Q: The target is a BMC domain-containing protein from Atopobiaceae: MSNSDADQGSVAVPSRDSADTQVAPAPPKGEGYDLSRGSMDDFGFVYEGKLHIRTEFVSGLQVTFAHILAHPNPWILEDLQLGPFPDPEKVALGLVNCMPVELLPVIVDLMAKSSNVDIQIADRFMGTIMLTGTFSAVRSAMQSSIAWLGTHISGISLPAEITTS

The starting minibinder is: NERKELVQELLKLFSRFKQGAAKLAKSSSDDDDDGSDLERLAMKLQLAFAKLLVLSLEELQENNFEKFREILEAFEEMLEEAEEENR

Modelled complex:
Amino acid sequence: MSNSDADQGSVAVPSRDSADTQVAPAPPKGEGYDLSRGSMDDFGFVYEGKLHIRTEFVSGLQVTFAHILAHPNPWILEDLQLGPFPDPEKVALGLVNCMPVELLPVIVDLMAKSSNVDIQIADRFMGTIMLTGTFSAVRSAMQSSIAWLGTHISGISLPAEITTS
Amino acid sequence: NERKELVQELLKLFSRFKQGAAKLAKSSSDDDDDGSDLERLAMKLQLAFAKLLVLSLEELQENNFEKFREILEAFEEMLEEAEEENR
């Protein structure tokens, strides 16, 4: 449990206990299916014509990623059954994932208190939070929550940046 | 239309994932020493699904429905492998 050798594989392979045999080598960029729009390289890659999702995580408490869709098409918001919004053209969608899922309530509380955002989804099975608001409100809520976690929770791993698309 | 159908497939995968996570939790609680392996598998699936969600929304935002479908297929394959291994 204190090992930093927690699953370091870059391939999501359901296996009982073998991380080193499930890890595919990092493939060259541009090999078929293109996920590399810059900020998305940390999420996945294509290898031998198949999409692979990067599933490396560390032991202990973590926020594994924080991402903002800065100006999602309003129909995405509708299809996900979010809203209603008075001005859907000005809504940003933030996504934060945490592990273990017991961190979820802490992060939700931090975000709700720190900015004018709506917590649309707090999914305890994924450890994922979806929040909406203006881009600046969403970014501020995510930034302040991550900063608070880094200051107050010893040993927590946090993303290097909030990615945006 | 096609977009709505793809989103409904995503929601069905959400439901299927939740059922699988519940079964993994049951299996790990029935054992005193192998639960950590199943918990690790569940955590990998949790992270994989969360990242697939982001990627799928990104492709949907760009109207790349073919890539959106490929992302859903990749997740479905991962769920099928996990379900078979858990049987």
């Amino acid at each position: 449990m204190s090992n930093s050798d927690a699953d370091q594989g870059s391939v999501a392979v359901p296996s009982r206990d073998s991380a080193d045999t499930q890890v595919a080598p990092a493939p060259p960029k541009g090999e078929g299916y293109d996920l590399s729009r810059g900020s998305m390289d940390d999420f996945g890659f294509v290898y031998e014509g198949k999409l692979h999702i990067r599933t490396e995580f560390v032991s202990g408490l973590q926020v594994t990623f924080a991402h903002i869709l800065a100006h999602p098409n309003p129909w995405i918001l509708e299809d996900l059954q979010l809203g209603p919004f008075p001005d859907p053209e000005k809504v940003a969608l933030g996504l934060v994932n945490c592990m273990p899922v017991e961190l979820l309530p802490v992060i939700v509380d931090l975000m709700a208190k720190s900015s004018n955002v709506d917590i649309q989804i707090a999914d305890r099975f994924m450890g994922t939070i979806m929040l909406t608001g203006t881009f600046s409100a969403v970014r501020s809520a995510m930034q302040s929550s991550i900063a608070w976690l880094g200051t107050h929770i010893s040993g927590i791993s946090l993303p290097a940046e909030i990615t945006t698309s | 239309n096609e977009r709505k159908e793809l989103v409904q497939e995503l929601l069905k995968l959400f439901s299927r994932f939740k059922q699988g996570a519940a079964k993994l939790a049951k299996s790990s609680s029935d054992d005193d020493d192998d639960g950590s392996d199943l918990e690790r598998l569940a955590m990998k699936l949790q992270l994989a699904f969360a990242k697939l969600l982001v990627l799928s929304l990104e492709e949907l935002q760009e109207n790349n429905f073919e890539k959106f479908r490929e992302i859903l297929e990749a997740f479905e394959e991962m769920l099928e492998e996990a379900e078979e291994e858990n049987r």

A: Every structure and outcome here is computed, and none comes from a binding measurement.

Q: In binder helix 2, Leu52 rests on target Ile53, and Val54 on target Phe43, Phe65, His67 and Leu95. Would p.Leu52Tyr/p.Val54Ile tighten or loosen the predicted grip?

A: Loosen it greatly. No reliable pose emerges. Both side chains grow, so crowding is plausible, though either could be responsible.

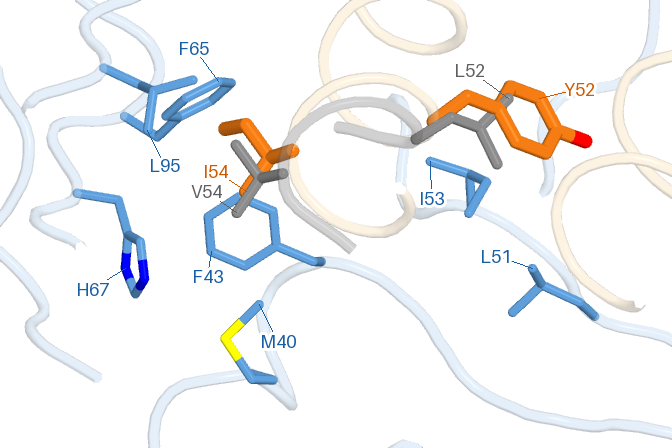
Mutations p.Leu52Tyr/p.Val54Ile overlaid on the earlier pose near target Phe43, Ile53 and Phe65, with old side chains gray, new ones orange and target residues blue. Here and below, any dashes link polar atoms that lie close in one sampled model; the discussion ignores those that don't recur across predictions.

Q: Binder Lys18, in helix 1, forms a salt bridge with target Asp123 and touches Phe125; binder Glu58, in helix 2, hydrogen-bonds to target Ser165. How does p.Lys18His/p.Glu58Asp alter the interaction?

A: It is predicted to be enhanced, and this becomes the best design so far. His18 hydrogen-bonds to target Asp123 and still touches Phe125. Asp58 keeps the bond to target Ser165, adds a salt bridge with Arg37 and lies against Met40 and Leu69. The shorter acid may fit better there, but the mutations' contributions can't be separated.

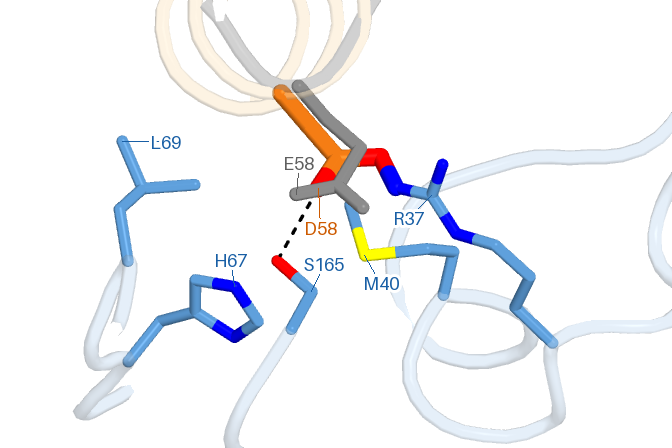
Mutation p.Glu58Asp with target Arg37, Met40, Leu69 and Ser165.

Q: In helix 2, binder Leu47 contacts target Thr55, Phe57, Thr64, Phe65 and Met99. Binder Lys51 hydrogen-bonds to the target backbone at Asp42 and Arg54, and lies along Phe43, Ile53 and Phe65. Is p.Leu47Thr/p.Lys51Leu harmful or helpful?

A: Very harmful, by prediction, leaving no trustworthy pose. Threonine offers less nonpolar surface, and leucine cannot make lysine's side-chain hydrogen bonds; either loss could matter.

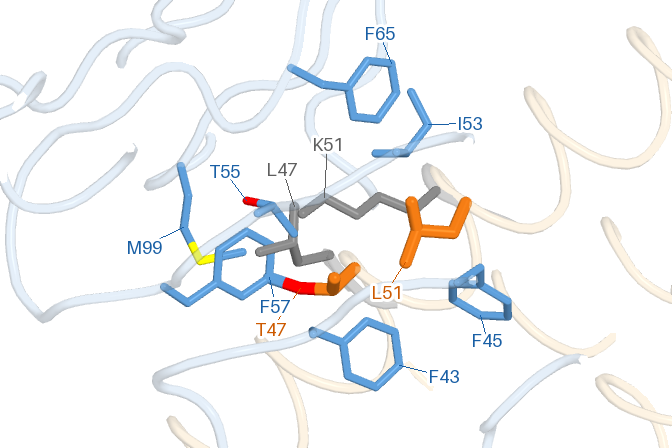
Mutations p.Leu47Thr/p.Lys51Leu among target Phe43, Ile53, Phe57 and Phe65.

Q: Binder Arg40, in helix 2, touches target Phe57, and binder Lys67, in helix 3, touches target Tyr33. Does p.Arg40Tyr/p.Lys67Arg sacrifice binding strength?

A: No, predicted strength is about preserved, and the best design so far stands. Each replacement meets the same aromatic ring as before, suggesting some tolerance at these sites.

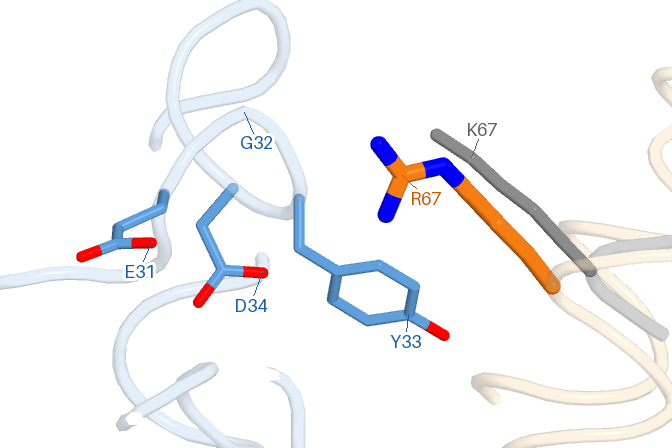
Mutation p.Lys67Arg beside target Tyr33 and Asp34.

Q: In helix 3, binder Ile71 sits against target Leu51, while binder Glu77 grazes target Lys50. If built, would p.Ile71Val/p.Glu77Asn beat the best design so far?

A: Probably not; they are predicted to be even, so neither mutation is kept. Val71 only brushes target Tyr33 and Leu51, and Asn77 target Val13. The original contacts apparently contribute little.

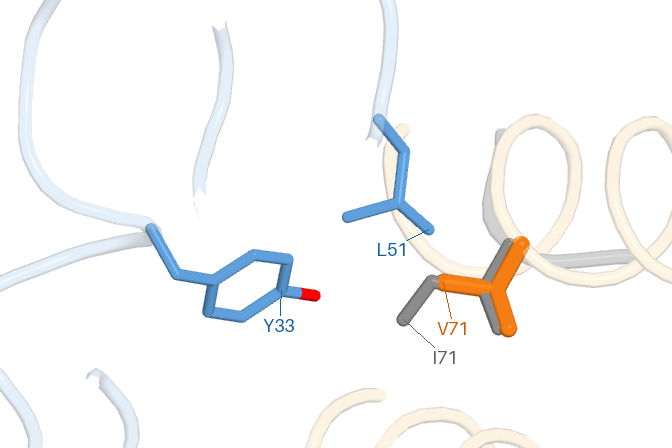
Mutation p.Ile71Val near target Tyr33 and Leu51.

Q: Binder Leu11, in helix 1, scarcely reaches target Asp79 and Leu80, while binder Leu47 occupies the patch around target Phe57. Would p.Leu11Met/p.Leu47Phe tighten or loosen the grip?

A: Loosen it, the predictions say. Met11 remains marginal. Phe47 meets target Glu56, Phe57, Thr64 and Met99, but the binder shifts, and its Phe14 and Phe17 leave target Met126. The ring may be too bulky for the original arrangement.

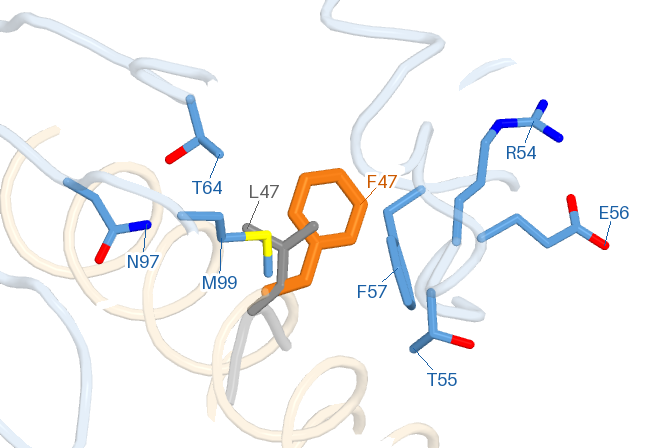
Mutation p.Leu47Phe with target Glu56, Phe57, Thr64 and Met99.

Q: Binder Lys44, in helix 2, touches target Gln8 and Phe57, and binder Lys51 bonds to the target backbone. How does p.Lys44Ser/p.Lys51Gln alter the interaction?

A: It is predicted to be diminished. Ser44 has no stable partner, and Gln51 touches target Phe45 and Ile53 without the backbone bonds. The pose moves and helix 1 loses contacts. Glutamine may lack the reach and charge to anchor here, though shortening residue 44 could also count.

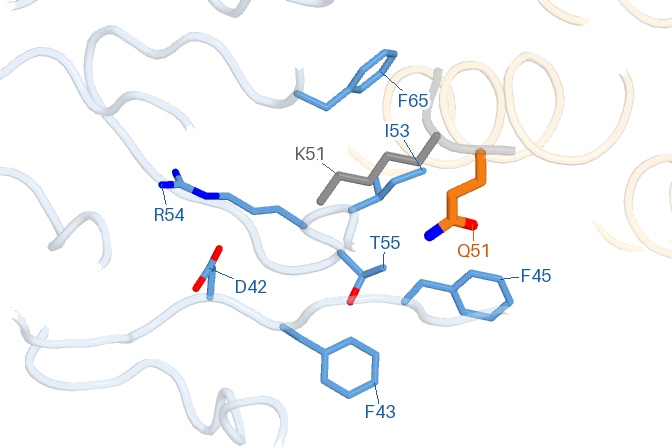
Mutation p.Lys51Gln near target Asp42, Phe45, Ile53 and Arg54.

Q: Binder Lys4, in helix 1, lies against target Asp79, and binder Leu47 against the Phe57 patch. Is p.Lys4Glu/p.Leu47Tyr harmful or helpful?

A: The prediction is strongly harmful. Glu4 hardly touches target Asp79, whose charge it now shares. Tyr47 meets target Thr55, Glu56 and Phe57 in a displaced pose, again costing helix 1 contacts. As with phenylalanine, bulk is a likely problem, perhaps compounded by charge repulsion at position 4.

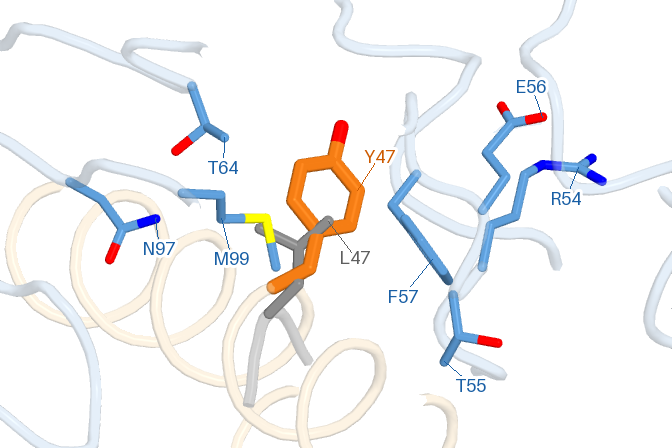
Mutation p.Leu47Tyr with target Thr55, Glu56 and Phe57.

Q: Binder Arg3 rests on target Trp75, next to the contact between binder Lys4 and target Asp79. Does p.Arg3Leu/p.Lys4Arg sacrifice binding strength?

A: No, modelled strength holds about level, and the pair is not adopted. Leu3 still covers target Trp75, and Arg4 forms a salt bridge with target Asp79. The contacts don't explain why that bridge brings no net gain.

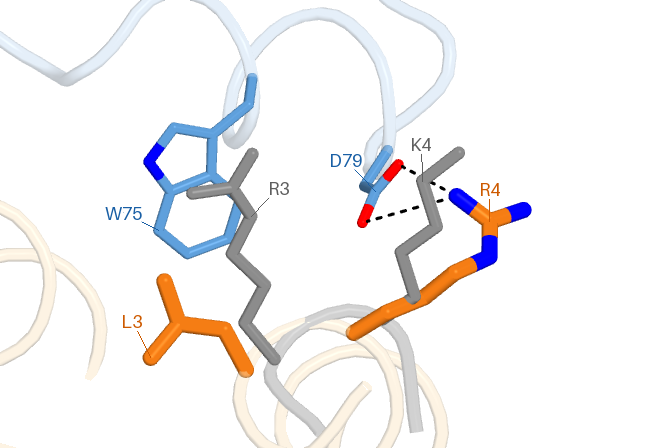
Mutations p.Arg3Leu/p.Lys4Arg beside target Trp75 and Asp79.

Q: Binder Leu60, late in helix 2, touches target Ile76 and makes a backbone hydrogen bond to target Asn73. Binder Asn63, in the following loop, also bonds to that asparagine. Would p.Leu60Asp/p.Asn63Leu, if made, beat the best design so far?

A: Probably not; it is predicted to fall far short, with no dependable pose. Placing a charge beside a nonpolar target residue could hurt, as could removing the loop's hydrogen-bonding side chain.

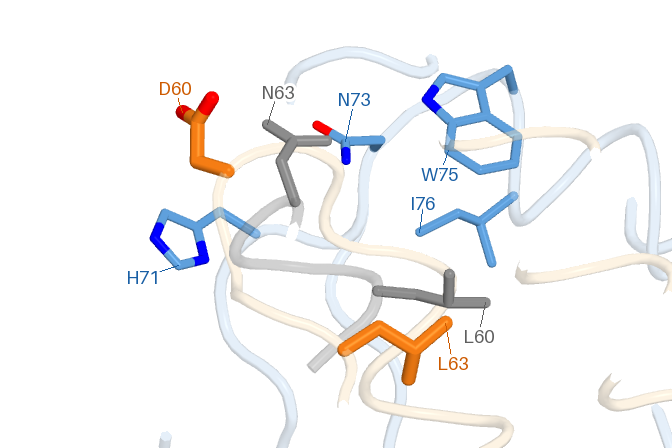
Mutations p.Leu60Asp/p.Asn63Leu overlaid on the earlier pose near target Asn73, Trp75 and Ile76.

Q: In helix 3, binder Phe65 contacts target Trp75, and binder Met78 skims target Val11 and Ile53. Would p.Phe65Trp/p.Met78Val tighten or loosen the predicted grip?

A: Neither, likely, so the best design so far stays. Trp65 keeps the aromatic contact, while Val78 has no lasting partner. Contacts gained and lost elsewhere may roughly cancel.

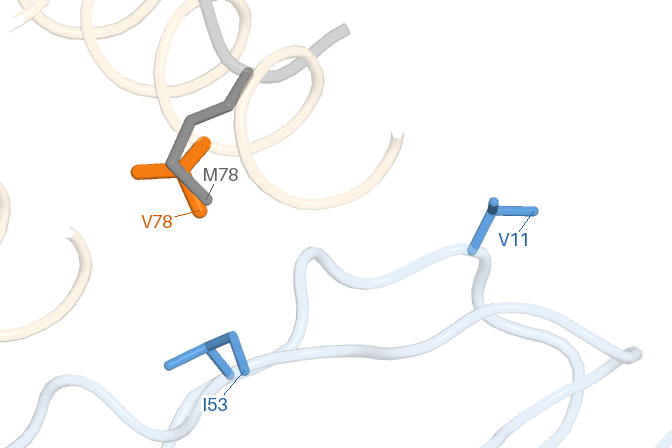
Mutation p.Met78Val near target Val11 and Ile53.

Q: Binder Phe14, in helix 1, leans on target Met126, and binder Met43, in helix 2, on target Phe57 and Met99. How does p.Phe14Tyr/p.Met43Glu alter the interaction?

A: It is enhanced in the predictions, making this the best design so far. Tyr14 hydrogen-bonds to target Asp123, Glu43 retains both of methionine's partners, and binder Lys67 gains a salt bridge with target Asp34. Tyrosine's added hydroxyl is a plausible reason, but neither mutation appears alone.

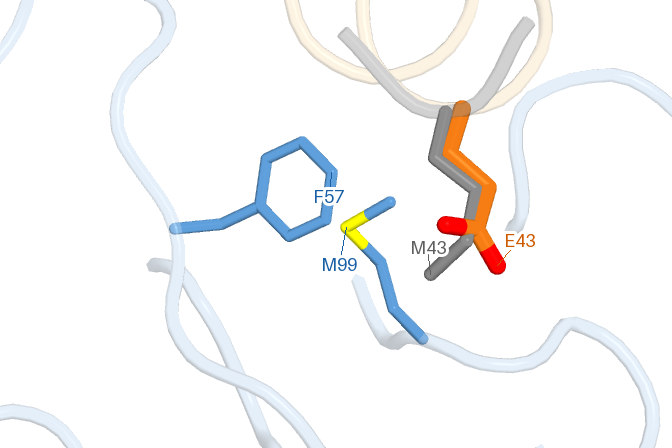
Mutation p.Met43Glu against target Phe57 and Met99.

Q: Binder Leu47 now touches target Thr55, Phe57 and Thr64, and binder Ala50, a turn along, touches target Phe65 and Asn97. Is p.Leu47Thr/p.Ala50Val harmful or helpful?

A: Severely harmful, as modelled, and no convincing pose is found. Valine may overfill alanine's space, and both new residues branch close to the backbone, which suits a helix less well.

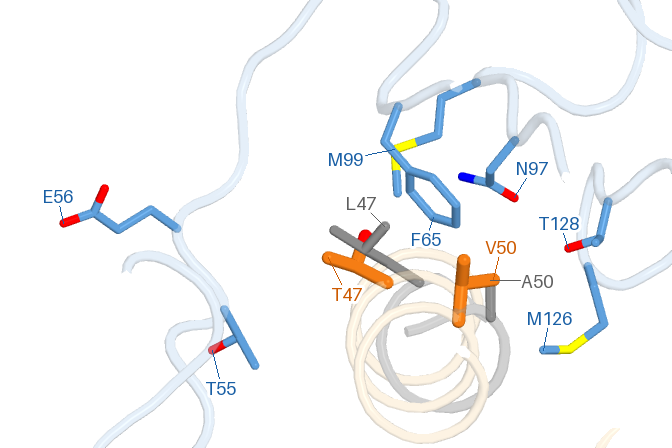
Mutations p.Leu47Thr/p.Ala50Val among target Thr55, Phe65, Asn97 and Met99.

Q: Binder Glu70, in helix 3, has no consistent target contact, whereas Leu47 has those three. Does p.Leu47Thr/p.Glu70Arg sacrifice binding strength?

A: Yes, a great deal of predicted strength goes. Thr47 only grazes target Thr64, Asn97 and Met99, and Arg70 target Asp34 and Gly49. Binder Lys51 also loses its bond to target Asp42. Threonine does badly alongside three different mutations, suggesting it cannot fill leucine's place.

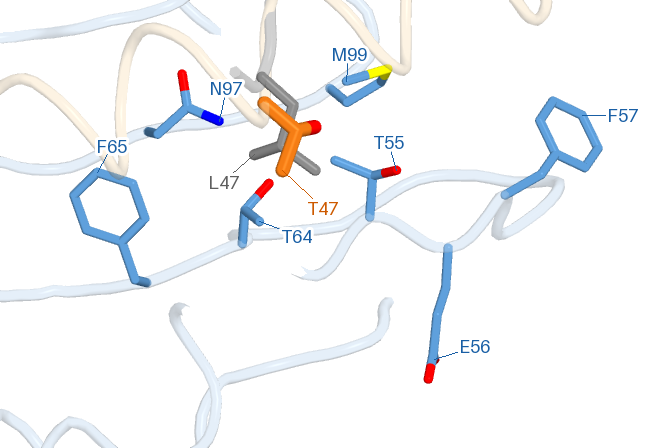
Mutation p.Leu47Thr with target Phe57, Thr64, Asn97 and Met99.

Q: Binder Arg40 now just brushes target Phe57, while binder Lys51 holds the target backbone at Asp42 and Arg54 and touches Phe43 and Phe65. If built, would p.Arg40Leu/p.Lys51Leu beat the best design so far?

A: Probably not; its predicted binding is much weaker. The pose shifts, with Leu40 on target Phe57 and binder Leu51 on target Ile53. Since position 40 tolerates tyrosine, losing lysine's hydrogen bonds is the likelier cause.

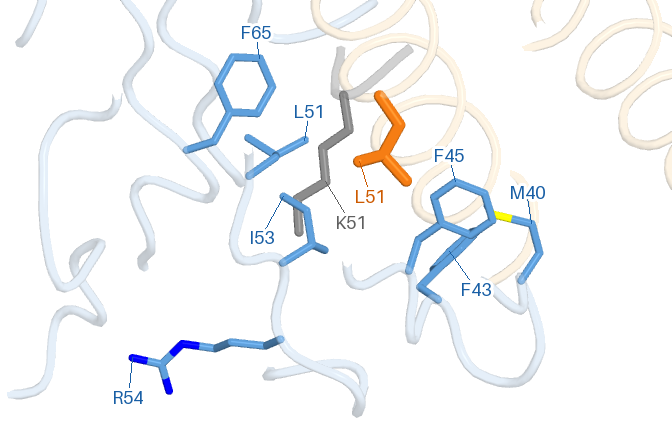
Mutation p.Lys51Leu near target Phe43, Ile53, Arg54 and Phe65.

Q: Binder Arg3 touches target Trp75, and binder Gln61, late in helix 2, touches target Pro72. Would p.Arg3His/p.Gln61Asn tighten or loosen the predicted grip?

A: Loosen it sharply, with no credible pose. Position 3 accepts leucine, which casts some suspicion on shortening Gln61, but these modest contacts don't explain so large a drop.

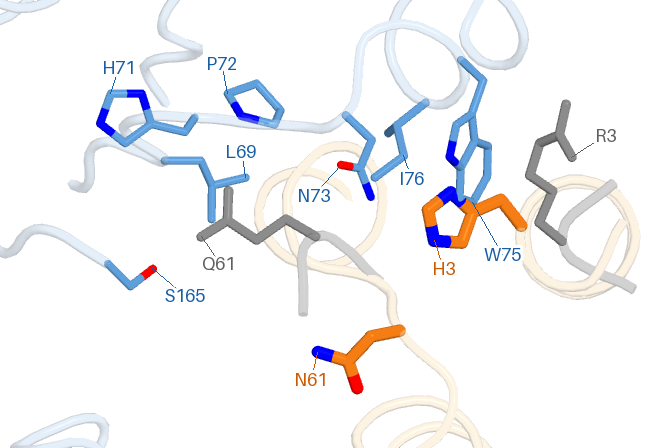
Mutations p.Arg3His/p.Gln61Asn overlaid on the earlier pose near target Pro72 and Trp75.

Q: Which design is best overall?

A: The one carrying p.Phe14Tyr/p.Lys18His/p.Met43Glu/p.Glu58Asp, predicted to bind far better than the start, with a confidently modelled interface: NERKELVQELLKLYSRFHQGAAKLAKSSSDDDDDGSDLERLAEKLQLAFAKLLVLSLDELQENNFEKFREILEAFEEMLEEAEEENR

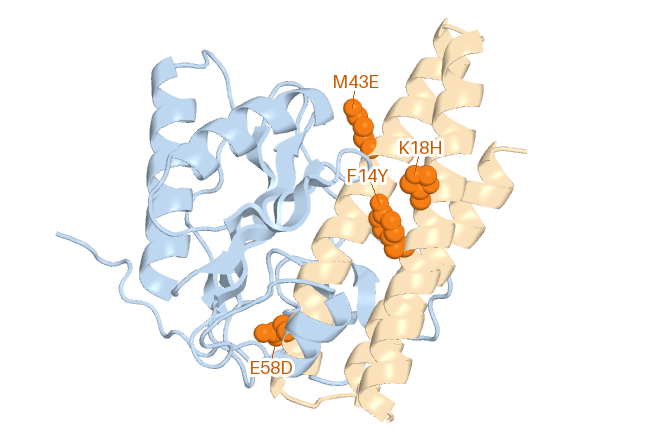
The final complex, with the target pale blue, the binder pale orange and side chains that differ from the start as orange spheres.

Q: What does this target want from a binder?

A: The predictions favor a largely nonpolar face on helix 2: leucine at 47 against target Phe57, small Ala50 and Val54 against target Phe65, and leucines at 52, 53, 55, 57 and 60. Within that face, they favor lysine at 51 to reach the target backbone.

Around it, the favored design has binder Tyr14 bonding to target Asp123, binder Phe17 and His18 on target Phe125, binder Glu43 on target Phe57 and Met99, and binder Asp58 and Glu59 pairing with target Arg37. The helix 3 positions tried at 65, 67, 71, 77 and 78 look more forgiving.

The predictions argue against threonine or aromatic rings at binder position 47 and leucine or glutamine at 51. Because mutations come in pairs, the case is less certain against extra bulk at 50, 52 or 54, an acid at 4 or 60, and the loss of Gln61 or Asn63.